Student: The target is an SRPBCC domain-containing protein from Streptomyces: MPEDTLQPHGFTVHRTYPATTQEVFDAFLAVYGPQPEEWVLESQLDLRPGGRWWLRFAPPGVEPFTEDRRLTVVDPPGLLRYTARIDAPGNPAYETDVTLELTATPDGQTRLALTQTGFPDSELARIFEENWPGVLELAAQRLA

The starting antibody Fv, numbered sequentially along each chain, is: VH: QVQLVQSGAEVKKPGESVKVSCKASGYTYNANASHWVRQAPGQGLEWMGWISLVSGSPQYNEKFKGRVTITADKSTSTAYMELSSLRSEDTAVYYCARGFMYFGYWGQGTTVTVSS VL: DIQMTQSPSSLSASVGDRVTITCKASQNVYIFLAWYQQKPGKAPKLLISSASFLKSGVPSRFSGSGSGTDFTLTISSLQPEDFATYFCQQVGSYPLTFGQGTKVEIK

Structure prediction before any mutation:
């Protein structure tokens, strides 16, 4: 049951990186969203406003699923927005909105905020919220 | 929420086979995978494999060398695990489990005893 | 196969103690690690996913940390219901593997 019918289910995750905003932006694109690179079966990216970012994922022990993304804002190094349509076989497809915000700190680090909203229920939102920290850790490891 | 109910305890002799069922009721998104995990007495947990309840495609832990067969009946939301050529070291509690990557739902366990 | 090694294998503690259990992976599993609690005769119960994400209904005295190969489960103030065996599990690659377990006993 929805707990707040005025707003769709969603979350924001945060991470600070000892890197510039441009370096973090580039590292984010290299990890393909909430799933690590080794789980990616297919990837196609047209990095421009209106471009498409198609992904097919196969985590261990999970039926492969797809994300069909439409980039709506591409403003490096500080902002990326896209819609993500998730299609997991055996479930109704659903569409979410993702916003990546990168802010430079006075000491030369970068604060990342990633917001994903529009989930049809809170359990789906939690699945993605659980997975994002692993992907953000992969970005950190690439920057090291 | 999802509830998993397994078939009852089995006593077998070496060389026989056992088939354990796991019936699911309820619903959760992206939990269309039925995993099997066993636990020998006083021992840790060992992943045996899984099957997609959508595609019917299984994947196995190679350790079992083709002795395990995992199947599913999508119409009844039931998965089955069959272990053949039983040995005394196959004595264990066998669990079915579900969840997206992490196992949030577990059956009650099925004790299989293999003795001569 | 990725081997998961827990330390210690067992420990004795009193109610109110801070308990720390470690889990070491033989290869990088990033944060794709779960912690489970198991009481005798019962199925395991998922406590923590993604190294540090506390599952709904799990008391806040439980916390997880770590990434890569070294992970920690902490119980900040042990309660009587926390005497159990704890397992870690990596879910990053096939085959999925568990640690050998850590038994937490009353002192």
């Amino acid at each position: 049951m929805p707990e707040d019918t005025l707003q769709p289910h969603g979350f924001t995750v945060h991470r600070t990186y000892p890197a510039t905003t441009q370096e973090v932006f580039d590292a984010f694109l290299a990890v393909y969203g909430p799933q690590p690179e080794e789980w990616v079966l297919e990837s196609q990216l047209d990095l421009r406003p209106g471009g498409r970012w198609w992904l097919r994922f196969a985590p261990p022990g999970v039926e492969p699923f797809t994300e069909d993304r439409r980039l709506t804002v591409v403003d490096p190094p500080g902002l990326l927005r896209y819609t993500a349509r998730i299609d997991a076989p055996g479930n109704p497809a659903y569409e979410t909105d993702v916003t990546l915000e990168l802010t430079a700190t006075p000491d030369g680090q970068t604060r990342l905020a990633l917001t994903q909203t529009g989930f049809p229920d809170s359990e789906l939102a939690r699945i993605f919220e659980e997975n994002w920290p692993g992907v953000l850790e992969l970005a950190a490891q690439r920057l090291a | 929420q999802v509830q998993l109910v397994q078939s009852g305890a089995e006593v077998k002799k070496p060389g026989e086979s056992v088939k354990v069922s796991c019936k699911a009721s309820g619903y959760t998104y992206n939990a269309n995978a039925s995993h099997w995990v066993r636990q020998a007495p006083g021992q840790g947990l060992e992943w045996m494999g899984w099957i997609s309840l959508v595609s019917g495609s299984p994947q196995y832990n190679e350790k079992f060398k083709g002795r395990v067969t995992i199947t599913a009946d999508k119409s009844t939301s039931t998965a089955y695990m069959e272990l053949s050529s039983l040995r005394s070291e196959d004595t264990a509690v066998y669990y079915c489990a579900r969840g997206f990557m992490y196992f949030g739902y577990w059956g009650q366990g099925t004790t299989v005893t293999v003795s001569s | 196969d990725i081997q998961m090694t827990q330390s210690p294998s067992s420990l004795s503690a009193s109610v109110g103690d801070r308990v720390t259990i470690t889990c070491k992976a033989s290869q990088n599993v990033y944060i794709f690690l779960a912690w489970y609690q198991q009481k005798p005769g019962k199925a395991p119960k998922l406590l923590i996913s993604s190294a540090s994400f506390l599952k709904s209904g799990v008391p806040s005295r439980f916390s997880g940390s770590g990434s890569g190969t070294d992970f920690t489960l902490t119980i900040s103030s042990l309660q009587p219901e926390d005497f159990a065996t704890y397992f870690c599990q990596q879910v990053g690659s096939y085959p999925l593997t568990f640690g050998q377990g850590t038994k937490v006993e009353i002192k």

Tutor: All structures and binding changes here are computed, with nothing measured in the lab.

Student: Would you expect heavy S55N with heavy M101R to help engage the target? The serine hydrogen-bonds to target E63, and the methionine rests against target W39, P59 and V62.

Tutor: No, the pair should greatly hinder engagement. No reliable pose emerges. A charged arginine may suit that hydrophobic patch poorly, but either change could be responsible.

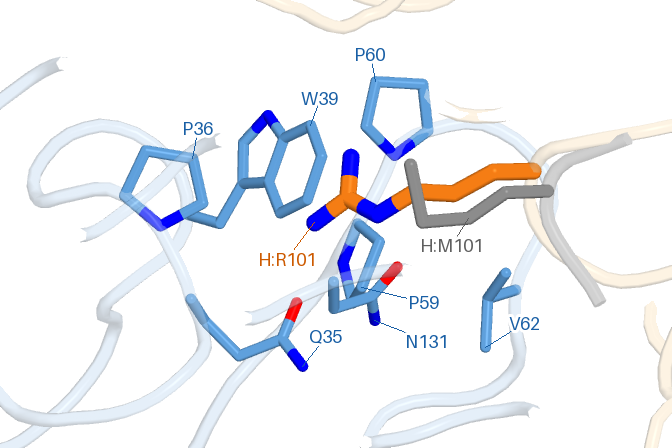
Heavy M101R overlaid on the earlier pose near target W39, P59 and V62, with the old side chain gray, the new one orange and target residues blue. Throughout, dashed lines are the polar contacts of just the one model drawn; the text goes by what most predictions agree on, which may be fewer bonds.

Student: Should heavy T28H be avoided? That CDR-H1 threonine hydrogen-bonds to target E123.

Tutor: Not necessarily; it's predicted to be neutral. The histidine makes no lasting contact, which suggests the bond is dispensable. We keep the starting design.

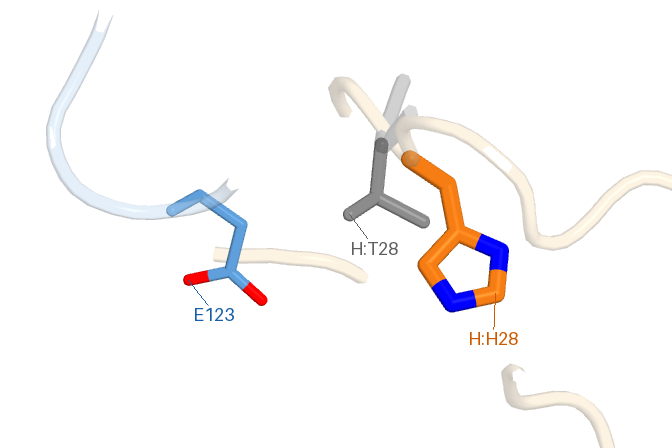
Heavy T28H beside target E123.

Student: Is light V91L with light Y94W bad news? In CDR-L3, the valine grazes target W39 and P60, while the tyrosine lies against P60 and G61 and hydrogen-bonds to the G61 backbone.

Tutor: Yes, predicted binding suffers badly, and the pose becomes uncertain. Both replacements are larger and might crowd this target loop, though their effects can't be separated.

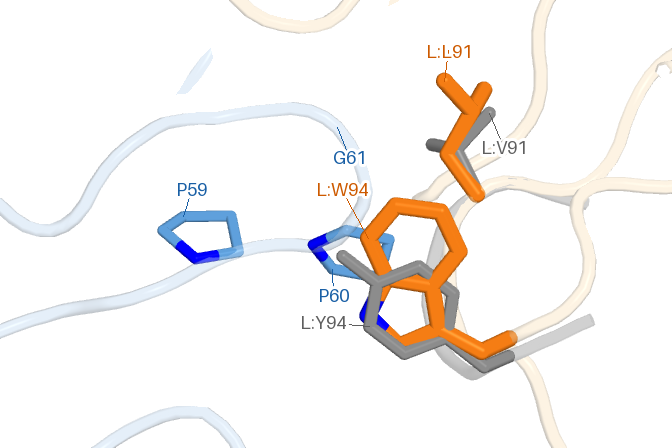
Light V91L and Y94W near target P59, P60 and G61.

Student: What happens if we go with light S93K and light Y94E? The serine only brushes target P60, and the tyrosine is that same partner of P60 and G61.

Tutor: Predicted binding improves, making this the running best. The lysine also just brushes P60. The glutamate keeps the P60 contact and the G61 backbone bond, so an aromatic ring seems unnecessary. Heavy F100 gains target N131, while heavy M101 loses target W39. These contacts don't clearly explain the gain, and neither change earns credit alone.

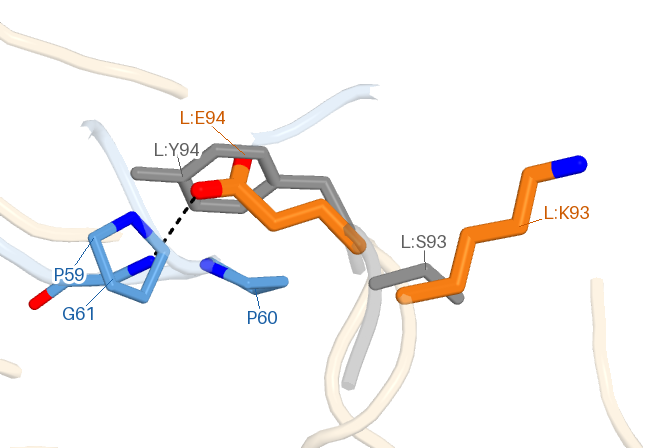
Light S93K and Y94E beside target P59, P60 and G61.

Student: Does heavy G104H strengthen binding? This CDR-H3 glycine has no consistent target contact.

Tutor: Yes, in the prediction it does, and we carry it forward. The histidine hydrogen-bonds to target E130. Giving that carboxylate a new partner probably outweighs losing its salt bridge with light K55, along with heavy N30's backbone bond to target N91.

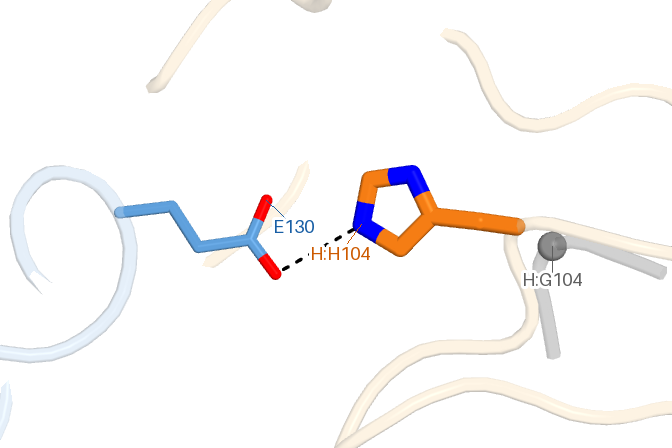
Heavy G104H next to target E130.

Student: Would you expect heavy N30S to help? The CDR-H1 asparagine sits against target I127.

Tutor: No, predicted engagement seems unaffected, so the running best stands. The shorter serine hardly reaches I127, suggesting that contact contributes little.

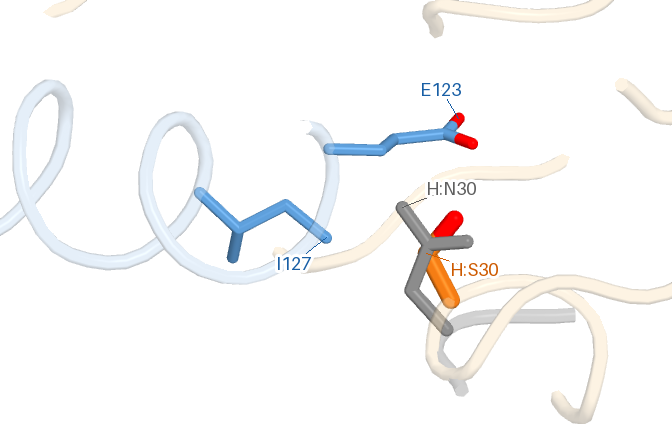
Heavy N30S near target E123 and I127.

Student: Should heavy Y29P with heavy S55F be avoided? The tyrosine contacts target P92, Y94, P120 and L124, and its backbone bonds to target N91. The serine now only skims target E63.

Tutor: Not necessarily; the pair is predicted to be neutral and isn't kept. The proline meets target E123 and L124, and the phenylalanine covers target E63, P64 and P89. Losses at one site may offset gains at the other, or both may be tolerant.

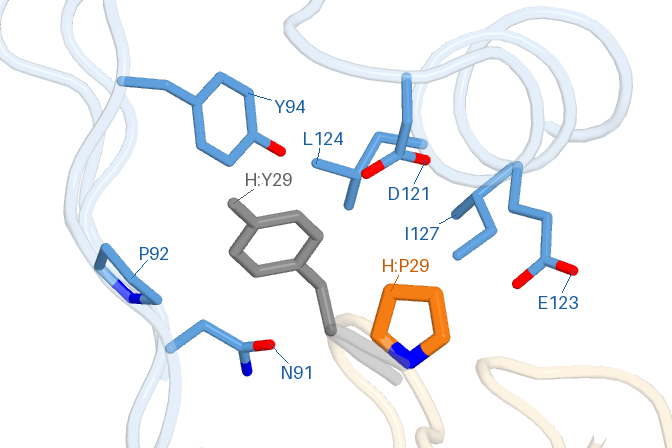
Heavy Y29P among target N91, P92, Y94, E123 and L124.

Student: Is heavy Y102L with light K93F bad news? The CDR-H3 tyrosine lightly touches target E130 and N131, and the lysine just reaches target P60.

Tutor: Yes, modelled binding suffers heavily. The antibody adopts a different pose, with the leucine on target P34 and the phenylalanine on target L47. Either change might have unsettled the original arrangement.

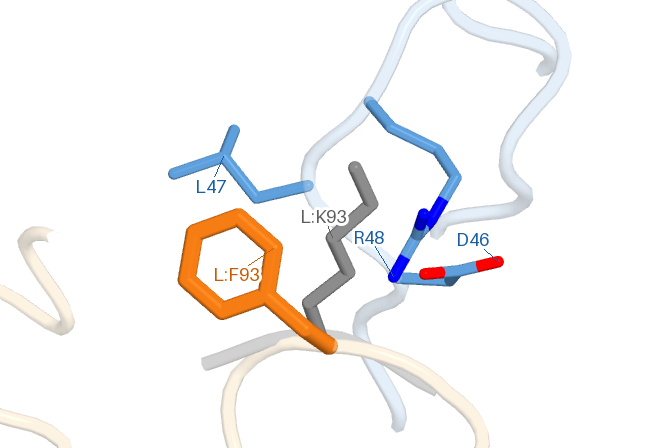
Light K93F near target D46, L47 and R48, with the old binder overlaid on the variant's pose.

Student: What happens with light S49W? That framework serine hydrogen-bonds to target E130.

Tutor: Predicted binding gets much weaker. Tryptophan presses against E130 without the bond, and light F53 loses its contacts with target E129 and E130. A small polar side chain probably fits here, where a bulky ring disturbs its neighbors.

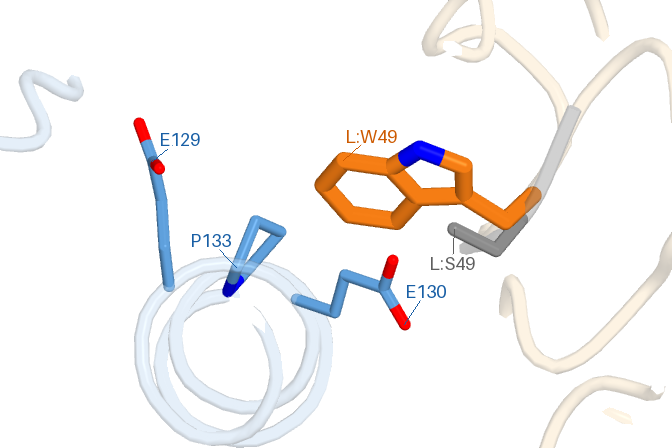
Light S49W near target E129, E130 and P133.

Student: Does light F53R strengthen binding? The CDR-L2 phenylalanine lies against target E129 and E130.

Tutor: Yes, it strengthens predicted binding and joins the running best. Arginine forms salt bridges with both glutamates and leans on target R126, to which heavy H104 now hydrogen-bonds. A positive charge likely suits this acidic stretch of helix better than a nonpolar ring.

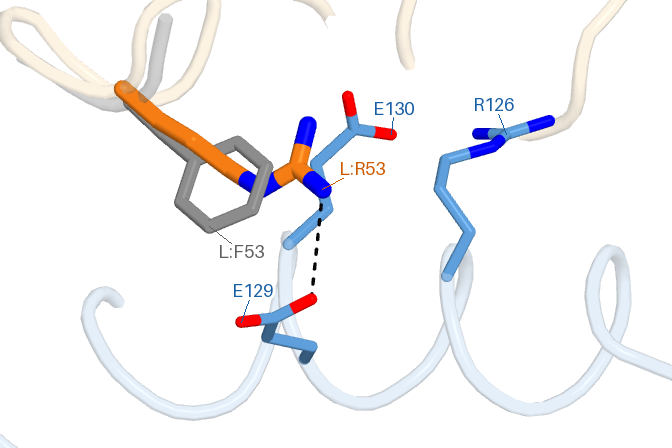
Light F53R with target R126, E129 and E130.

Student: Would you expect light S50P to help? This CDR-L2 serine hydrogen-bonds to the backbone of target E130.

Tutor: No, it should hinder engagement severely. Proline touches E130 but cannot donate a hydrogen bond. Heavy H104, light S49 and light R53 all lose their packing against E130, although light K55 regains its salt bridge. The serine probably helps hold this cluster in place.

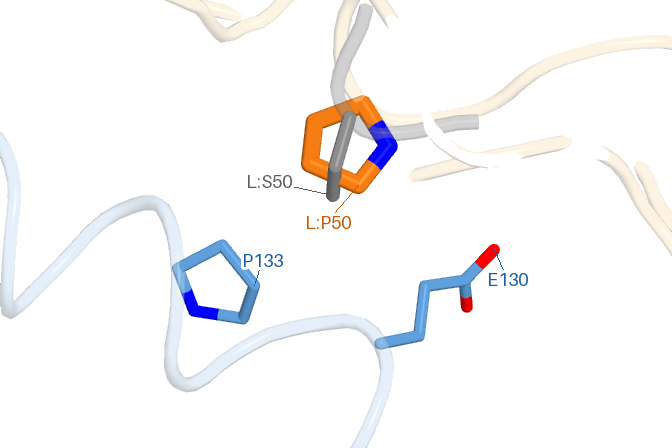
Light S50P beside target E130 and P133.

Student: Should light K93Y be avoided? The lysine has only that glancing contact with target P60.

Tutor: Yes, predicted binding drops sharply, with no dependable pose. So slight a contact doesn't explain it. Together with the phenylalanine design, this suggests aromatic rings are poorly tolerated here.

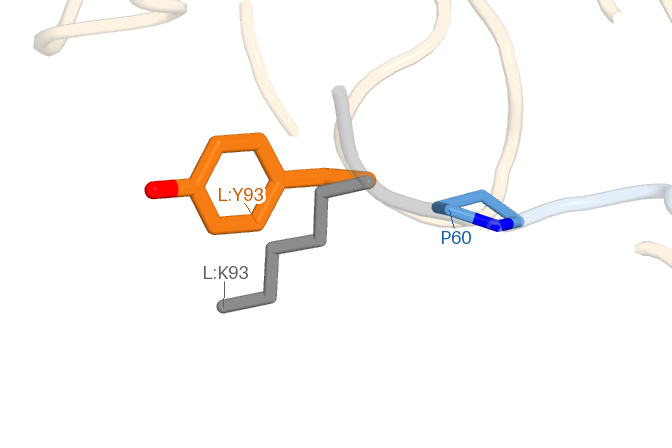
Light K93Y overlaid on the earlier pose near target P60.

Student: Is light F32W bad news? The CDR-L1 phenylalanine rests on target G134 and L138.

Tutor: No, the prediction is neutral, and we keep phenylalanine. Tryptophan retains G134 and trades L138 for target N131, while light N28 gains a bond to target Q141. Either ring seems able to cover this surface.

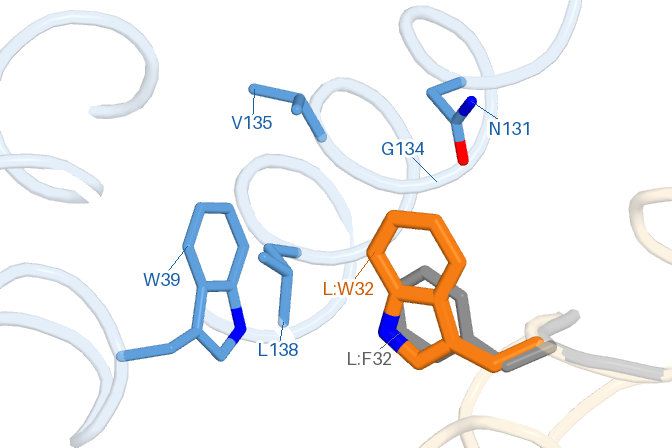
Light F32W among target W39, N131, G134 and L138.

Student: What happens if we choose heavy Y102T? In the running best, that tyrosine sits against target E130.

Tutor: Binding is predicted to weaken greatly. Threonine holds no steady contact, heavy H104 loses target R126, and heavy M101 loses target V62. The ring may brace CDR-H3, which would also fit the poor leucine design.

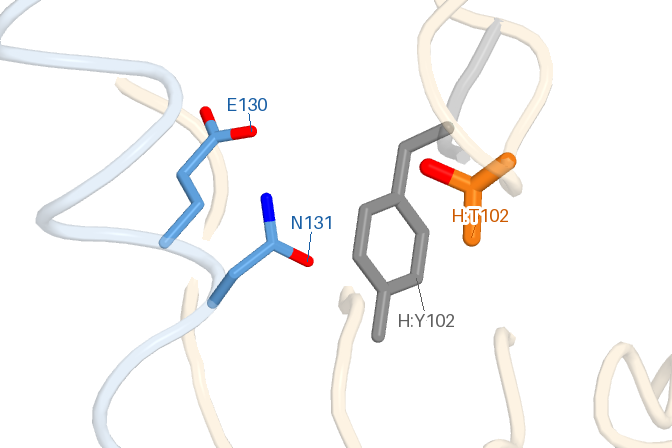
Heavy Y102T near target E130 and N131.

Student: Does heavy S55H with light I31Q strengthen binding? The serine skims target E63, and the CDR-L1 isoleucine covers target P133, G134 and E137.

Tutor: No, predicted binding gets weaker, so the pair is dropped. The histidine bonds to E63 and touches target P89, but the glutamine keeps only E137. Losing nonpolar coverage of P133 and G134 may be the cost, though neither change is isolated.

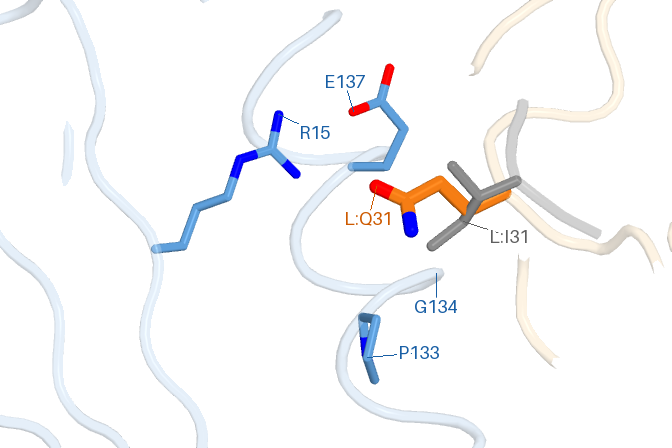
Light I31Q near target P133, G134 and E137.

Student: Which design is best overall?

Tutor: The one combining heavy G104H with light F53R, S93K and Y94E. It is predicted to bind far better than the start, with a confidently modelled interface: VH: QVQLVQSGAEVKKPGESVKVSCKASGYTYNANASHWVRQAPGQGLEWMGWISLVSGSPQYNEKFKGRVTITADKSTSTAYMELSSLRSEDTAVYYCARGFMYFHYWGQGTTVTVSS VL: DIQMTQSPSSLSASVGDRVTITCKASQNVYIFLAWYQQKPGKAPKLLISSASRLKSGVPSRFSGSGSGTDFTLTISSLQPEDFATYFCQQVGKEPLTFGQGTKVEIK

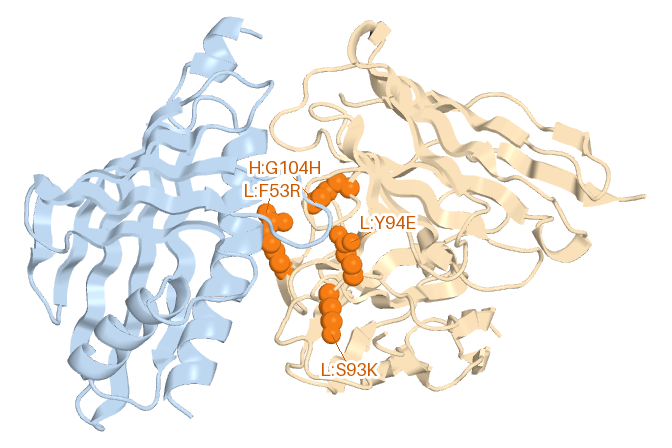
The final complex, with the target pale blue, the binder pale orange and side chains that differ from the start as orange spheres.

Student: So what does this target want from a binder?

Tutor: The predictions favor positive charge and hydrogen-bond donors around target R126, E129 and E130: arginine at light 53, histidine at heavy 104 and small serines at light 49 and 50, with tyrosine alongside at heavy 102.

On the target's P59 to E63 loop, the best model has hydrophobic packing from heavy W50, F100 and M101, bonds to the G61 backbone from heavy H35 and light E94, and a bond to E63 from heavy S52. Light Y30, I31 and F32 cover the helix from target P133 to Q141, with tryptophan also tolerated at light 32. Heavy 28 and 30 seem more forgiving.

The predictions disfavor tryptophan at light 49, proline at light 50, aromatics at light 93 and smaller side chains at heavy 102. Heavy M101R and light V91L, Y94W and I31Q are suspect too, but appear only in paired changes.